# Minibinder design against a Weissella head-tail adaptor protein

The target is a head-tail adaptor protein from Weissella.

Target sequence: MRYNQRAKIVTRTYDVVDPDNDYEESISDWLPARITGVSIAMSMQIFGKANSTASAVHFKGNIYGIEGVIVDGIKRKPQAIFRARKNTIVIVSEA

Starting binder sequence: HNVDPKEYPYELNLNLDVEDKGKEIVVVIDAYVSKKGNFPMFLEKKYSEKLLKEIESRASNIAKELVKMAQADEKDQ

In silico complex, binder last:
């Protein structure tokens, strides 16, 4: 499987010294990614409705603290994040 | 058990964080629930139990599909 598309990741880092949860967001450089569709059945289970604009964004490696994924210049909020042993899959929606 | 608005008086949206830790797969679920109408208070426990079963069922199905996607990716690395 080829990672010949590009996406950016928005991450959040919390300051563990302050118990009131100060955090910073950072935006990664372009990362190799693979973007695939999401079945209507899976979309119903994740979003509670049919959502034909949902996509799965596949990244190499384990990525933590994901608060957003930028695809085509638009920040999407992740609905599901799976960190497997060698990759990370993020389910997002354009709507 | 269908998620039909006529049979299920909640609107349900899930956020999942799933991690394969090798020995086990850990799923963290954030469920956002809206009540779509009024119903008698004595039915609220019944609907809450049905809601929890639906959340578990959806999370299980989503996790299974995510595992399949990741396995396909691993075969190509």
């Amino acid at each position: 499987m080829r990672y010949n598309q590009r996406a950016k990741i928005v991450t959040r880092t919390y300051d563990v010294v302050d118990p009131d949860n100060d955090y910073e967001e950072s935006i990664s450089d372009w990362l190799p990614a693979r973007i695939t569709g999401v079945s209507i059945a899976m979309s119903m289970q994740i979003f509670g409705k049919a959502n034909s604009t949902a996509s799965a964004v596949h990244f190499k490696g384990n990525i933590y603290g994901i608060e957003g994924v930028i695809v085509d210049g638009i920040k999407r909020k992740p609905q599901a994040i799976f960190r497997a042993r060698k990759n990370t899959i993020v389910i997002v929606s354009e709507a | 058990h269908n998620v039909d608005p006529k049979e299920y008086p909640y609107e349900l949206n899930l956020n999942l964080d799933v991690e394969d830790k090798g020995k086990e797969i850990v799923v963290v679920i954030d469920a956002y629930v809206s009540k779509k109408g009024n119903f008698p208070m004595f039915l609220e426990k019944k609907y809450s139990e049905k809601l929890l079963k639906e959340i578990e069922s959806r999370a299980s199905n989503i996790a299974k599909e995510l595992v399949k996607m990741a396995q396909a990716d691993e075969k190509d690395q």

All structures and binding outcomes described here are computational predictions, and none has been measured.

## 1. R58M/E74R

The complex formed with R58M/E74R is likely far looser than with the reference, the best design so far, which here is the starting binder.

Binder Arg58, on the helix, lies against target Gln45 and hydrogen-bonds to its backbone, a bond that a methionine side chain cannot donate. Binder Glu74 only grazes target Ala84, Arg85 and Lys86, but arginine would bring positive charge toward that basic patch. Either change could be responsible, and the variant has no reliable pose to inspect.

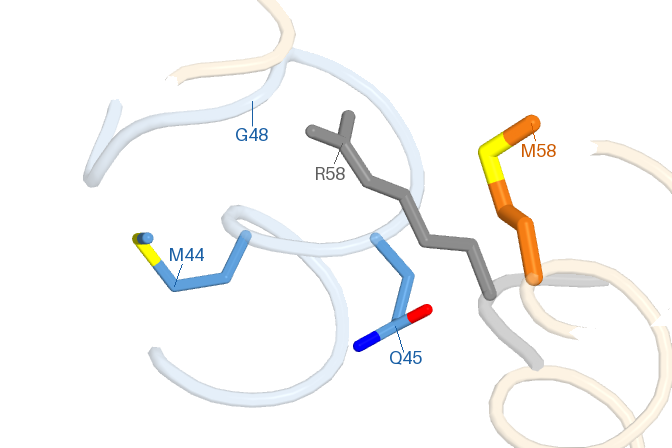
R58M near target Met44, Gln45 and Gly48, with the old side chain gray, the new one orange and target residues blue. Here and below, any dashes link polar atoms that lie close in one sampled model; the text follows the consensus of the predictions, so the two can differ.

## 2. D20Y/D73S

The D20Y/D73S variant should bind much less tightly than the reference.

Binder Asp20, on the first strand, pairs its backbone with target Arg83 and rests against Phe82, Ala84 and Arg85. On the helix, binder Asp73 forms a salt bridge with target Arg34 and hydrogen bonds with His58 and Asn87. No dependable complex emerges for the variant. Serine may be too short, and lacks the charge, to maintain that network, while tyrosine may crowd the strand.

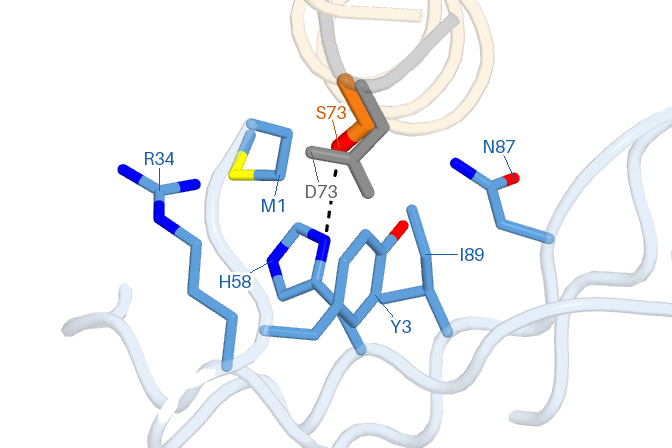
D73S among target residues including Arg34, His58 and Asn87.

## 3. D17V/D76N

For this binder, D17V/D76N is predicted to help binding, and the variant becomes the reference.

Binder position 17 trades a salt bridge with target Arg83 for packing on Ile81, and valine generally suits a strand better than aspartate does. Binder Asn76 still lies against target Met1 and adds a backbone hydrogen bond to it. Elsewhere, binder Arg58 gains a bond to the backbone of target Ile46, while contacts with target Tyr64, Phe82 and Asn87 are lost. The benefit cannot be assigned to either substitution alone.

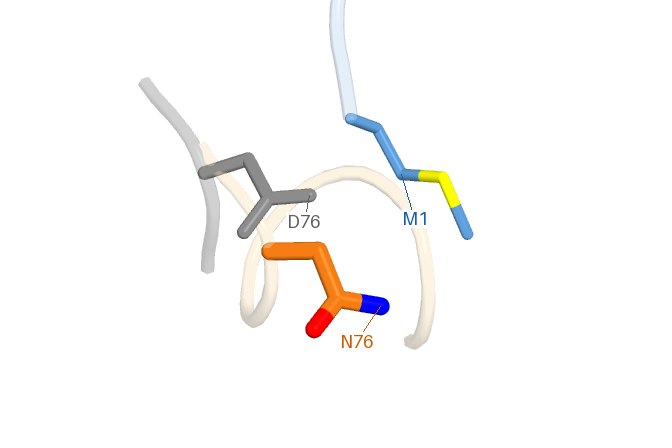
D76N beside target Met1.

## 4. N13L/K21D

With N13L/K21D, the complex is likely looser than with the reference.

Neither binder position has a stable target contact beforehand. Leu13, on the first strand, now packs against target Phe47, and the backbone of Asp21, in the following loop, hydrogen-bonds to target Arg85. Binder Asp20 loses touch with target Ala84. That small loss hardly explains the result, which shows that added contacts need not improve a design.

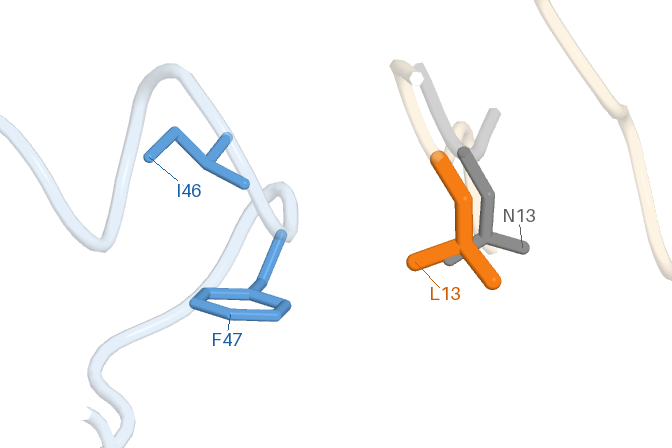
N13L near target Ile46 and Phe47.

## 5. N61R/V67N

The N61R/V67N variant should bind far more weakly than the reference.

Binder Arg61 lies against target Gln45, as the asparagine did. Binder Asn67 presses on target Phe82, which the valine only brushed. Binder Asp73 regains its bond to target Asn87, but Asp20 leaves target Phe82 and Arg58 loses its bond to target Ile46. A polar amide against an aromatic ring is a plausible cost, as is a second arginine near binder Arg58.

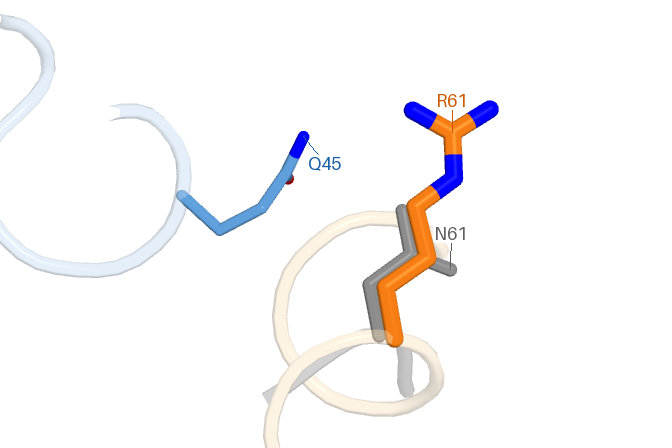
N61R beside target Gln45.

## 6. R58L/L66F

R58L/L66F is expected to hinder binding severely.

Leucine cannot make the hydrogen bonds from binder Arg58 to the backbone of target Gln45 and Ile46. Binder Leu66 sits among target Met42, Phe82 and Ile91, a hydrophobic site that may be too snug for a rigid ring. The variant finds no convincing pose. As in trial 1, the loss of Arg58 is suspect but comes with another change.

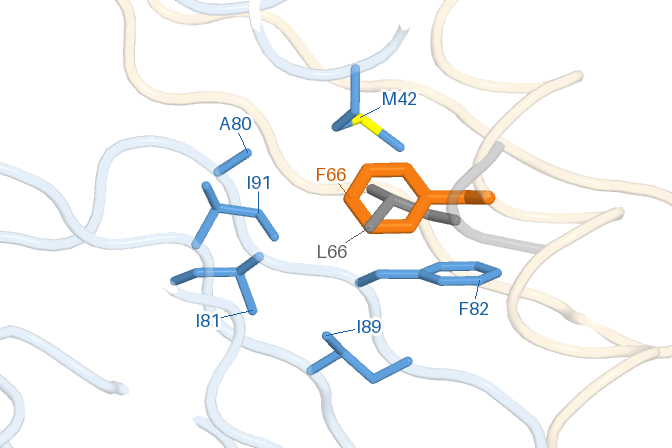
L66F among target residues including Met42, Phe82 and Ile91.

## 7. A70S

The complex with A70S is likely about as tight as with the reference, which stays unchanged.

On the binder helix, Ser70 keeps the alanine's packing on target Phe82 and hydrogen-bonds to target Asn87 through both side chain and backbone. Binder Val67 also settles onto target Phe82. The new bonds may only repay the cost of taking a hydroxyl out of water.

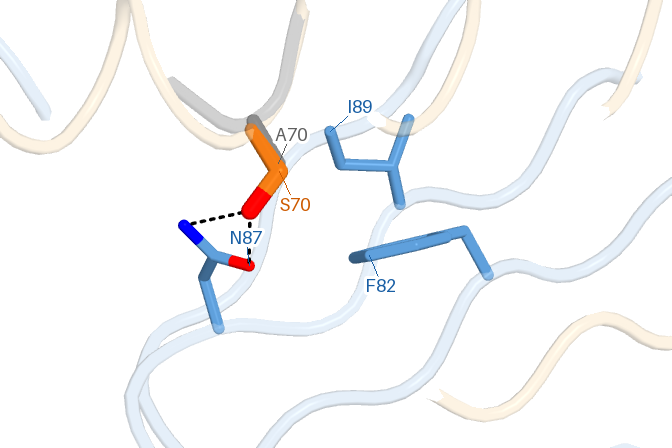
A70S near target Phe82, Asn87 and Ile89.

## 8. V18M/A70S

The V18M/A70S variant should bind more tightly than the reference, and both substitutions are carried forward.

Binder Met18 retains the valine's backbone bonds to target Ile81 and Arg83 and its packing on Phe82. Binder Ser70 and Val67 behave as in trial 7, while Met69 loses contact with target Ala56 and His58. Since A70S alone is predicted to be neutral, the gain points to Met18, alone or in concert with the serine. Its longer, flexible side chain may fit target Phe82 better, although its contact partners are the same.

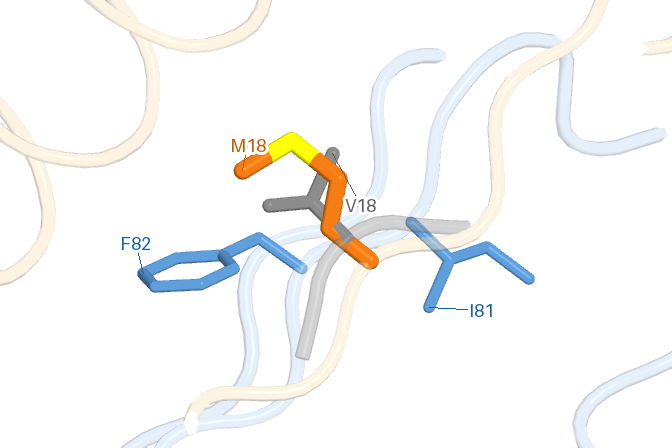
V18M beside target Ile81 and Phe82.

## 9. N13L/A59L

N13L/A59L is predicted to hinder binding.

Binder position 13 goes from skimming target Phe47 to skimming Ile46 and Gln79, so the leucine gains no real packing. Binder position 59, on the helix, makes no lasting target contact as either residue. The contacts offer no clear explanation, though N13L has now appeared in two unfavorable pairs.

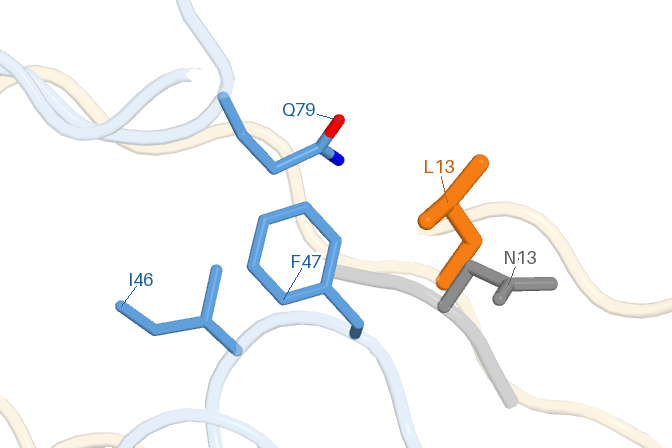
N13L near target Ile46, Phe47 and Gln79.

## 10. N15D/M69I

The binder bearing N15D/M69I likely forms a looser complex than the reference does.

Binder Asp15 gains a salt bridge with target Lys77, where the asparagine only grazed Pro78 and Gln79. Binder Ile69 keeps the methionine's contact with target Ile89 but no longer reaches Met42. Binder Asp73 replaces Ser70 in bonding to target Asn87, and Glu74 comes off target Lys86. The shorter, branched isoleucine may unsettle the helix enough to outweigh the salt bridge.

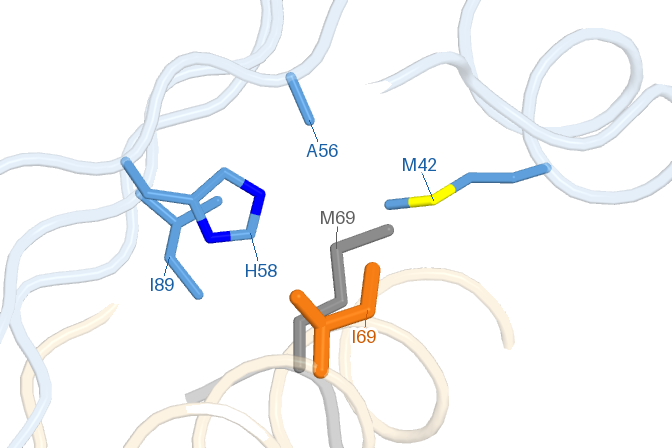
M69I near target Met42, Ala56, His58 and Ile89.

## 11. L16I/G22N

The L16I/G22N variant should bind less tightly than the reference.

Binder Ile16 preserves the backbone bonds to target Gln79 and Ile81. In the loop, binder Asn22 loses the glycine's faint contact with target Arg85. So little changes at the interface that the cause may lie within the binder, perhaps in a turn that prefers glycine's flexibility.

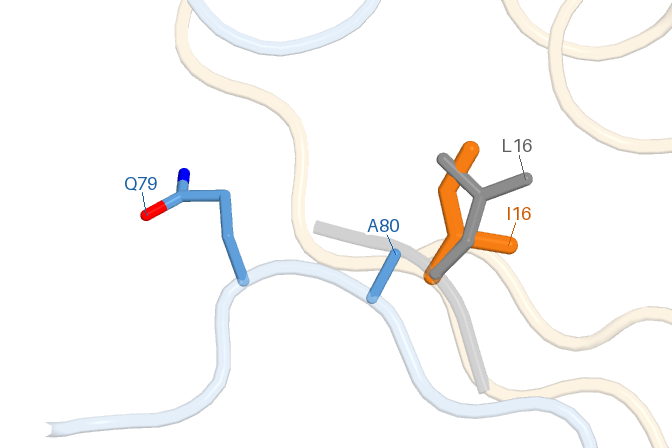
L16I beside target Gln79 and Ala80.

## 12. S70Q/Q77Y

For this binder, S70Q/Q77Y is expected to weaken binding.

Binder Gln70 packs on target Phe82 and Ala84 but gives up the serine's hydrogen bonds to Asn87. At the binder's C-terminus, Tyr77 finds no stable partner, whereas the glutamine brushed target Lys86. Binder Glu74 also loses that lysine. A longer side chain at position 70 may hold the helix away from this part of the target.

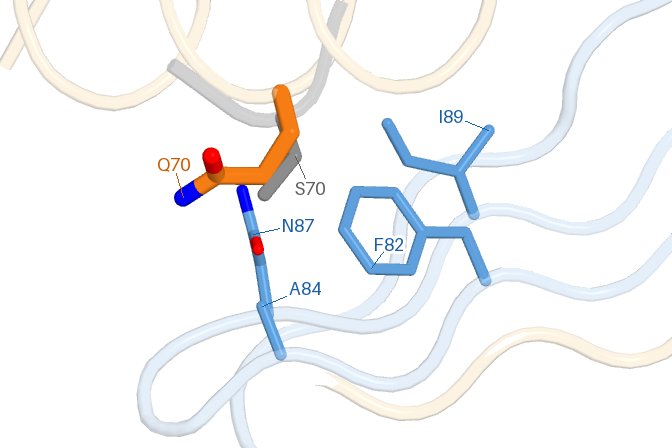
S70Q near target Phe82, Ala84, Asn87 and Ile89.

## 13. L16M/D20E

The complex with L16M/D20E is likely little different in strength from the reference complex, and neither substitution is kept.

Binder Met16 maintains the strand pairing with target Gln79 and Ile81. Binder Glu20 keeps the aspartate's contacts and reaches target Arg85, adding a salt bridge and a hydrogen bond to its backbone. Such links between flexible, probably exposed groups may be worth little, or Met16 may offset them.

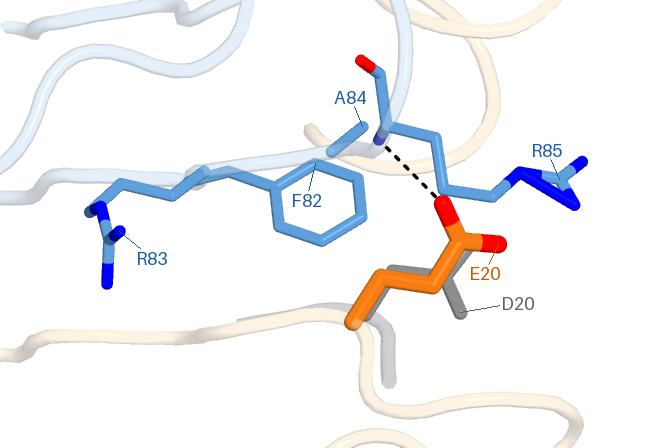
D20E alongside target Phe82, Arg83, Ala84 and Arg85.

## 14. A59L

The A59L variant should bind more weakly than the reference.

Neither alanine nor leucine at this binder position makes a steady contact with the target. The effect is presumably indirect, perhaps because the larger side chain disturbs how the helix packs within the binder. A59L could therefore account for the result of trial 9 without any help from N13L.

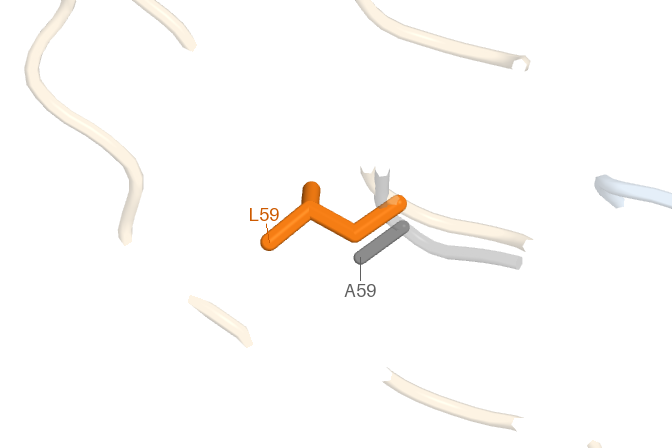
A59L, with no target residue close enough to be drawn.

## 15. S70E/N76K

S70E/N76K is predicted to hinder binding.

Like glutamine in trial 12, binder Glu70 packs on target Phe82 and Ala84 and forfeits the bonds to Asn87, while Glu74 again leaves target Lys86. Binder Lys76 replaces an asparagine that has no firm contact in this reference, and puts positive charge near target Arg34. Binder contacts gained with target Arg85, Ala56 and Asn87 do not compensate. Bulk at position 70 and repulsion at position 76 are both plausible causes.

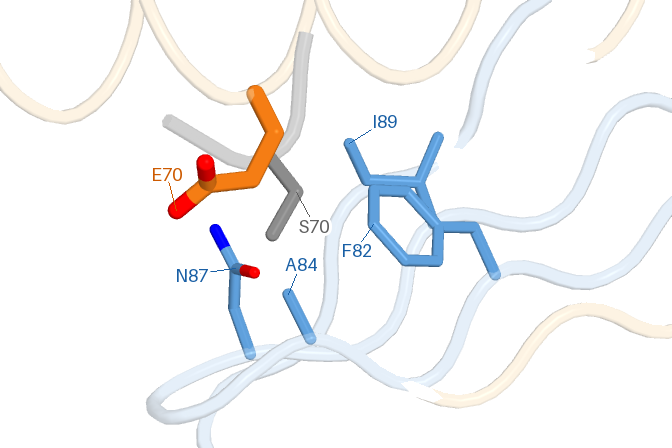
S70E near target Phe82, Ala84, Asn87 and Ile89.

## 16. L66E/E74R

The complex formed with L66E/E74R is likely far looser than with the reference.

Glutamate at binder position 66 would bury a charge among target Met42, Phe82 and Ile91. Binder Glu74 lies against target Lys86, which would tend to repel arginine. The variant yields no trustworthy pose. Each position has now been changed in two severely unfavorable pairs, though never alone.

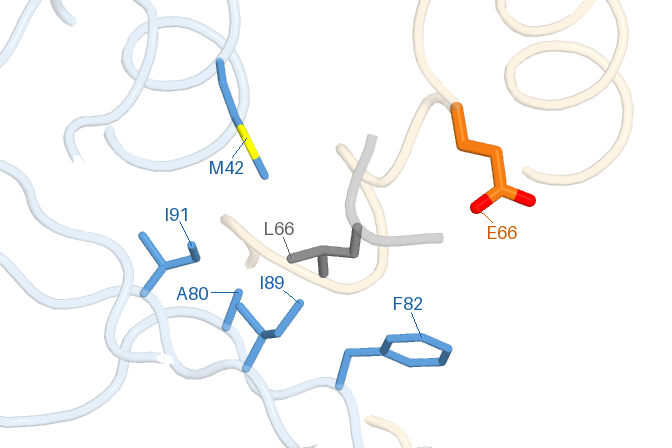
L66E, with the variant laid onto the earlier design's pose, near target Met42, Phe82 and Ile91.

## 17. V17T/D73Y

The V17T/D73Y variant should bind less tightly than the reference.

Binder position 17 touches the target only lightly as either residue. Binder Tyr73 spreads across target Arg2, Tyr3, Arg34 and Asn87 and hydrogen-bonds to Tyr3, but loses the aspartate's salt bridge with Arg34 and bond to His58. Binder Ser70 also lets go of target Asn87, while packing on target Tyr64 and Ala56 returns elsewhere. Together with trial 2, this suggests that the site values a carboxylate over extra surface.

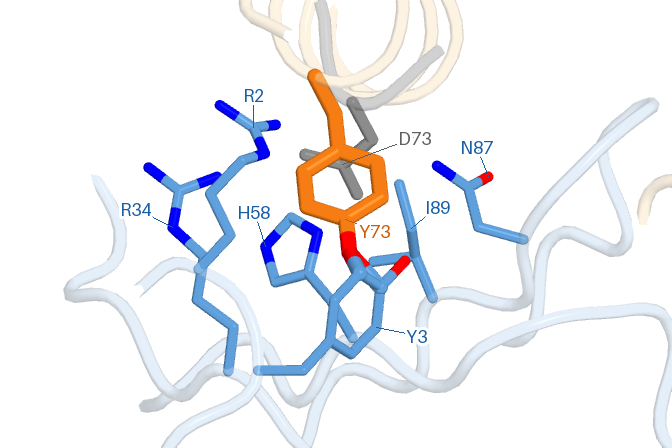
D73Y among target residues including Tyr3, Arg34, His58 and Asn87.

## 18. V28P

V28P is predicted to help binding greatly, and the variant becomes the reference.

Position 28, on the binder's second strand, has no stable target contact before or after, yet the pose shifts. Binder Leu16 and Met18 release their backbone bonds to target Gln79 and Ile81. An earlier stretch of the first strand takes over: binder Glu11 pairs with target Arg83, Asn13 with Ile81 and Asn15 with Gln79, while Tyr10 packs on target Phe82 and Ala84.

Proline lacks a backbone NH and disrupts sheet pairing, so it may rearrange the binder's own strands and allow a better fit along the target's edge. That mechanism remains an inference.

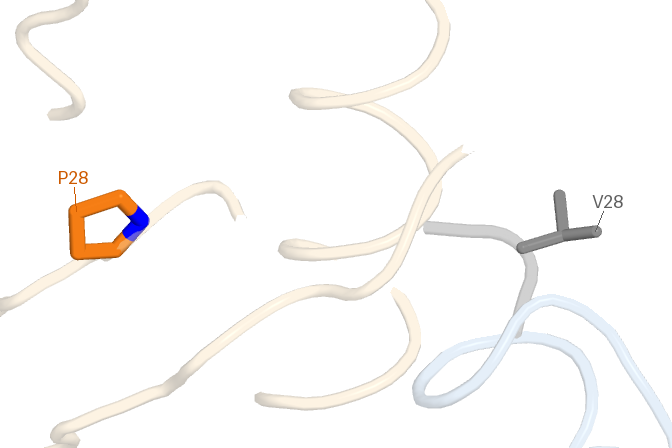
V28P, with the old binder laid onto the new pose and no target residue close enough to be drawn.

## 19. E11Q/N15S

With E11Q/N15S, the complex is likely about as tight as with the reference, which is retained.

Binder Gln11 keeps its backbone pairing and packing with target Arg83, exchanging the salt bridge for a hydrogen bond. Binder Ser15 keeps the backbone pairing with target Gln79 but drops an additional bond to that residue. This suggests that the main chain matters more than the exact side chains at these positions.

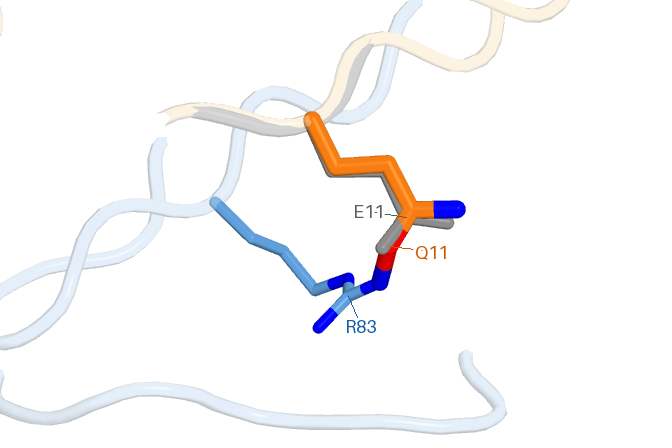
E11Q beside target Arg83.

## The final design and what the target favors

The best design comes from trial 18. It carries D17V/V18M/V28P/A70S/N76 in place of the starting residues, the last through D76N, and is predicted to bind far more tightly than the starting binder, with a confidently modelled interface.

Final binder sequence: HNVDPKEYPYELNLNLVMEDKGKEIVVPIDAYVSKKGNFPMFLEKKYSEKLLKEIESRASNIAKELVKMSQADEKNQ

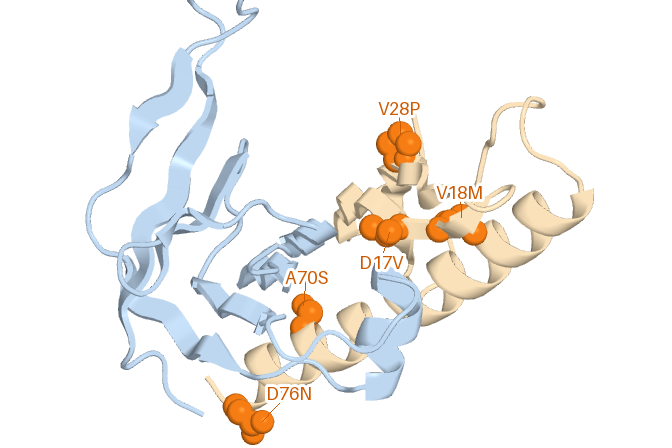
The final complex, with the target pale blue, the binder pale orange and the side chains that differ from the start as orange spheres.

The predictions favor a binder that lays a strand along target Gln79, Ile81 and Arg83. Binder positions 11, 13 and 15 supply the backbone bonds, and the modelled pairing tolerates modest polar substitutions at 11 and 15. Binder Tyr10 and Leu12 cover target Phe82, while Leu16 and Val17 put hydrophobic side chains against target Ile46 and Phe47. Trials before the pose shift describe a different pairing, so their lessons about this strand may not transfer.

The helix keeps most of its partners in both poses. The predictions favor aliphatic side chains at binder positions 62, 66, 67 and 69 against target Met42, Ile46, Phe82, Ile89 and Ile91, with leucine at 66 and methionine at 69. They favor a small residue at 70, beside target Phe82 and Asn87. Around this core, binder Arg58 bonds to the backbone of target Gln45, Asp73 engages target Arg34 and His58, and Glu74 pairs with target Lys86.

The predictions disfavor charge or an aromatic ring at binder position 66, a polar residue at 67, long side chains at 70, loss of Arg58 or Asp73, and positive charge at 74 or 76. These cautions all rest on paired substitutions. Single substitutions away from the interface give clearer evidence: the predictions favor alanine over leucine at 59 and, strongly, proline over valine at 28.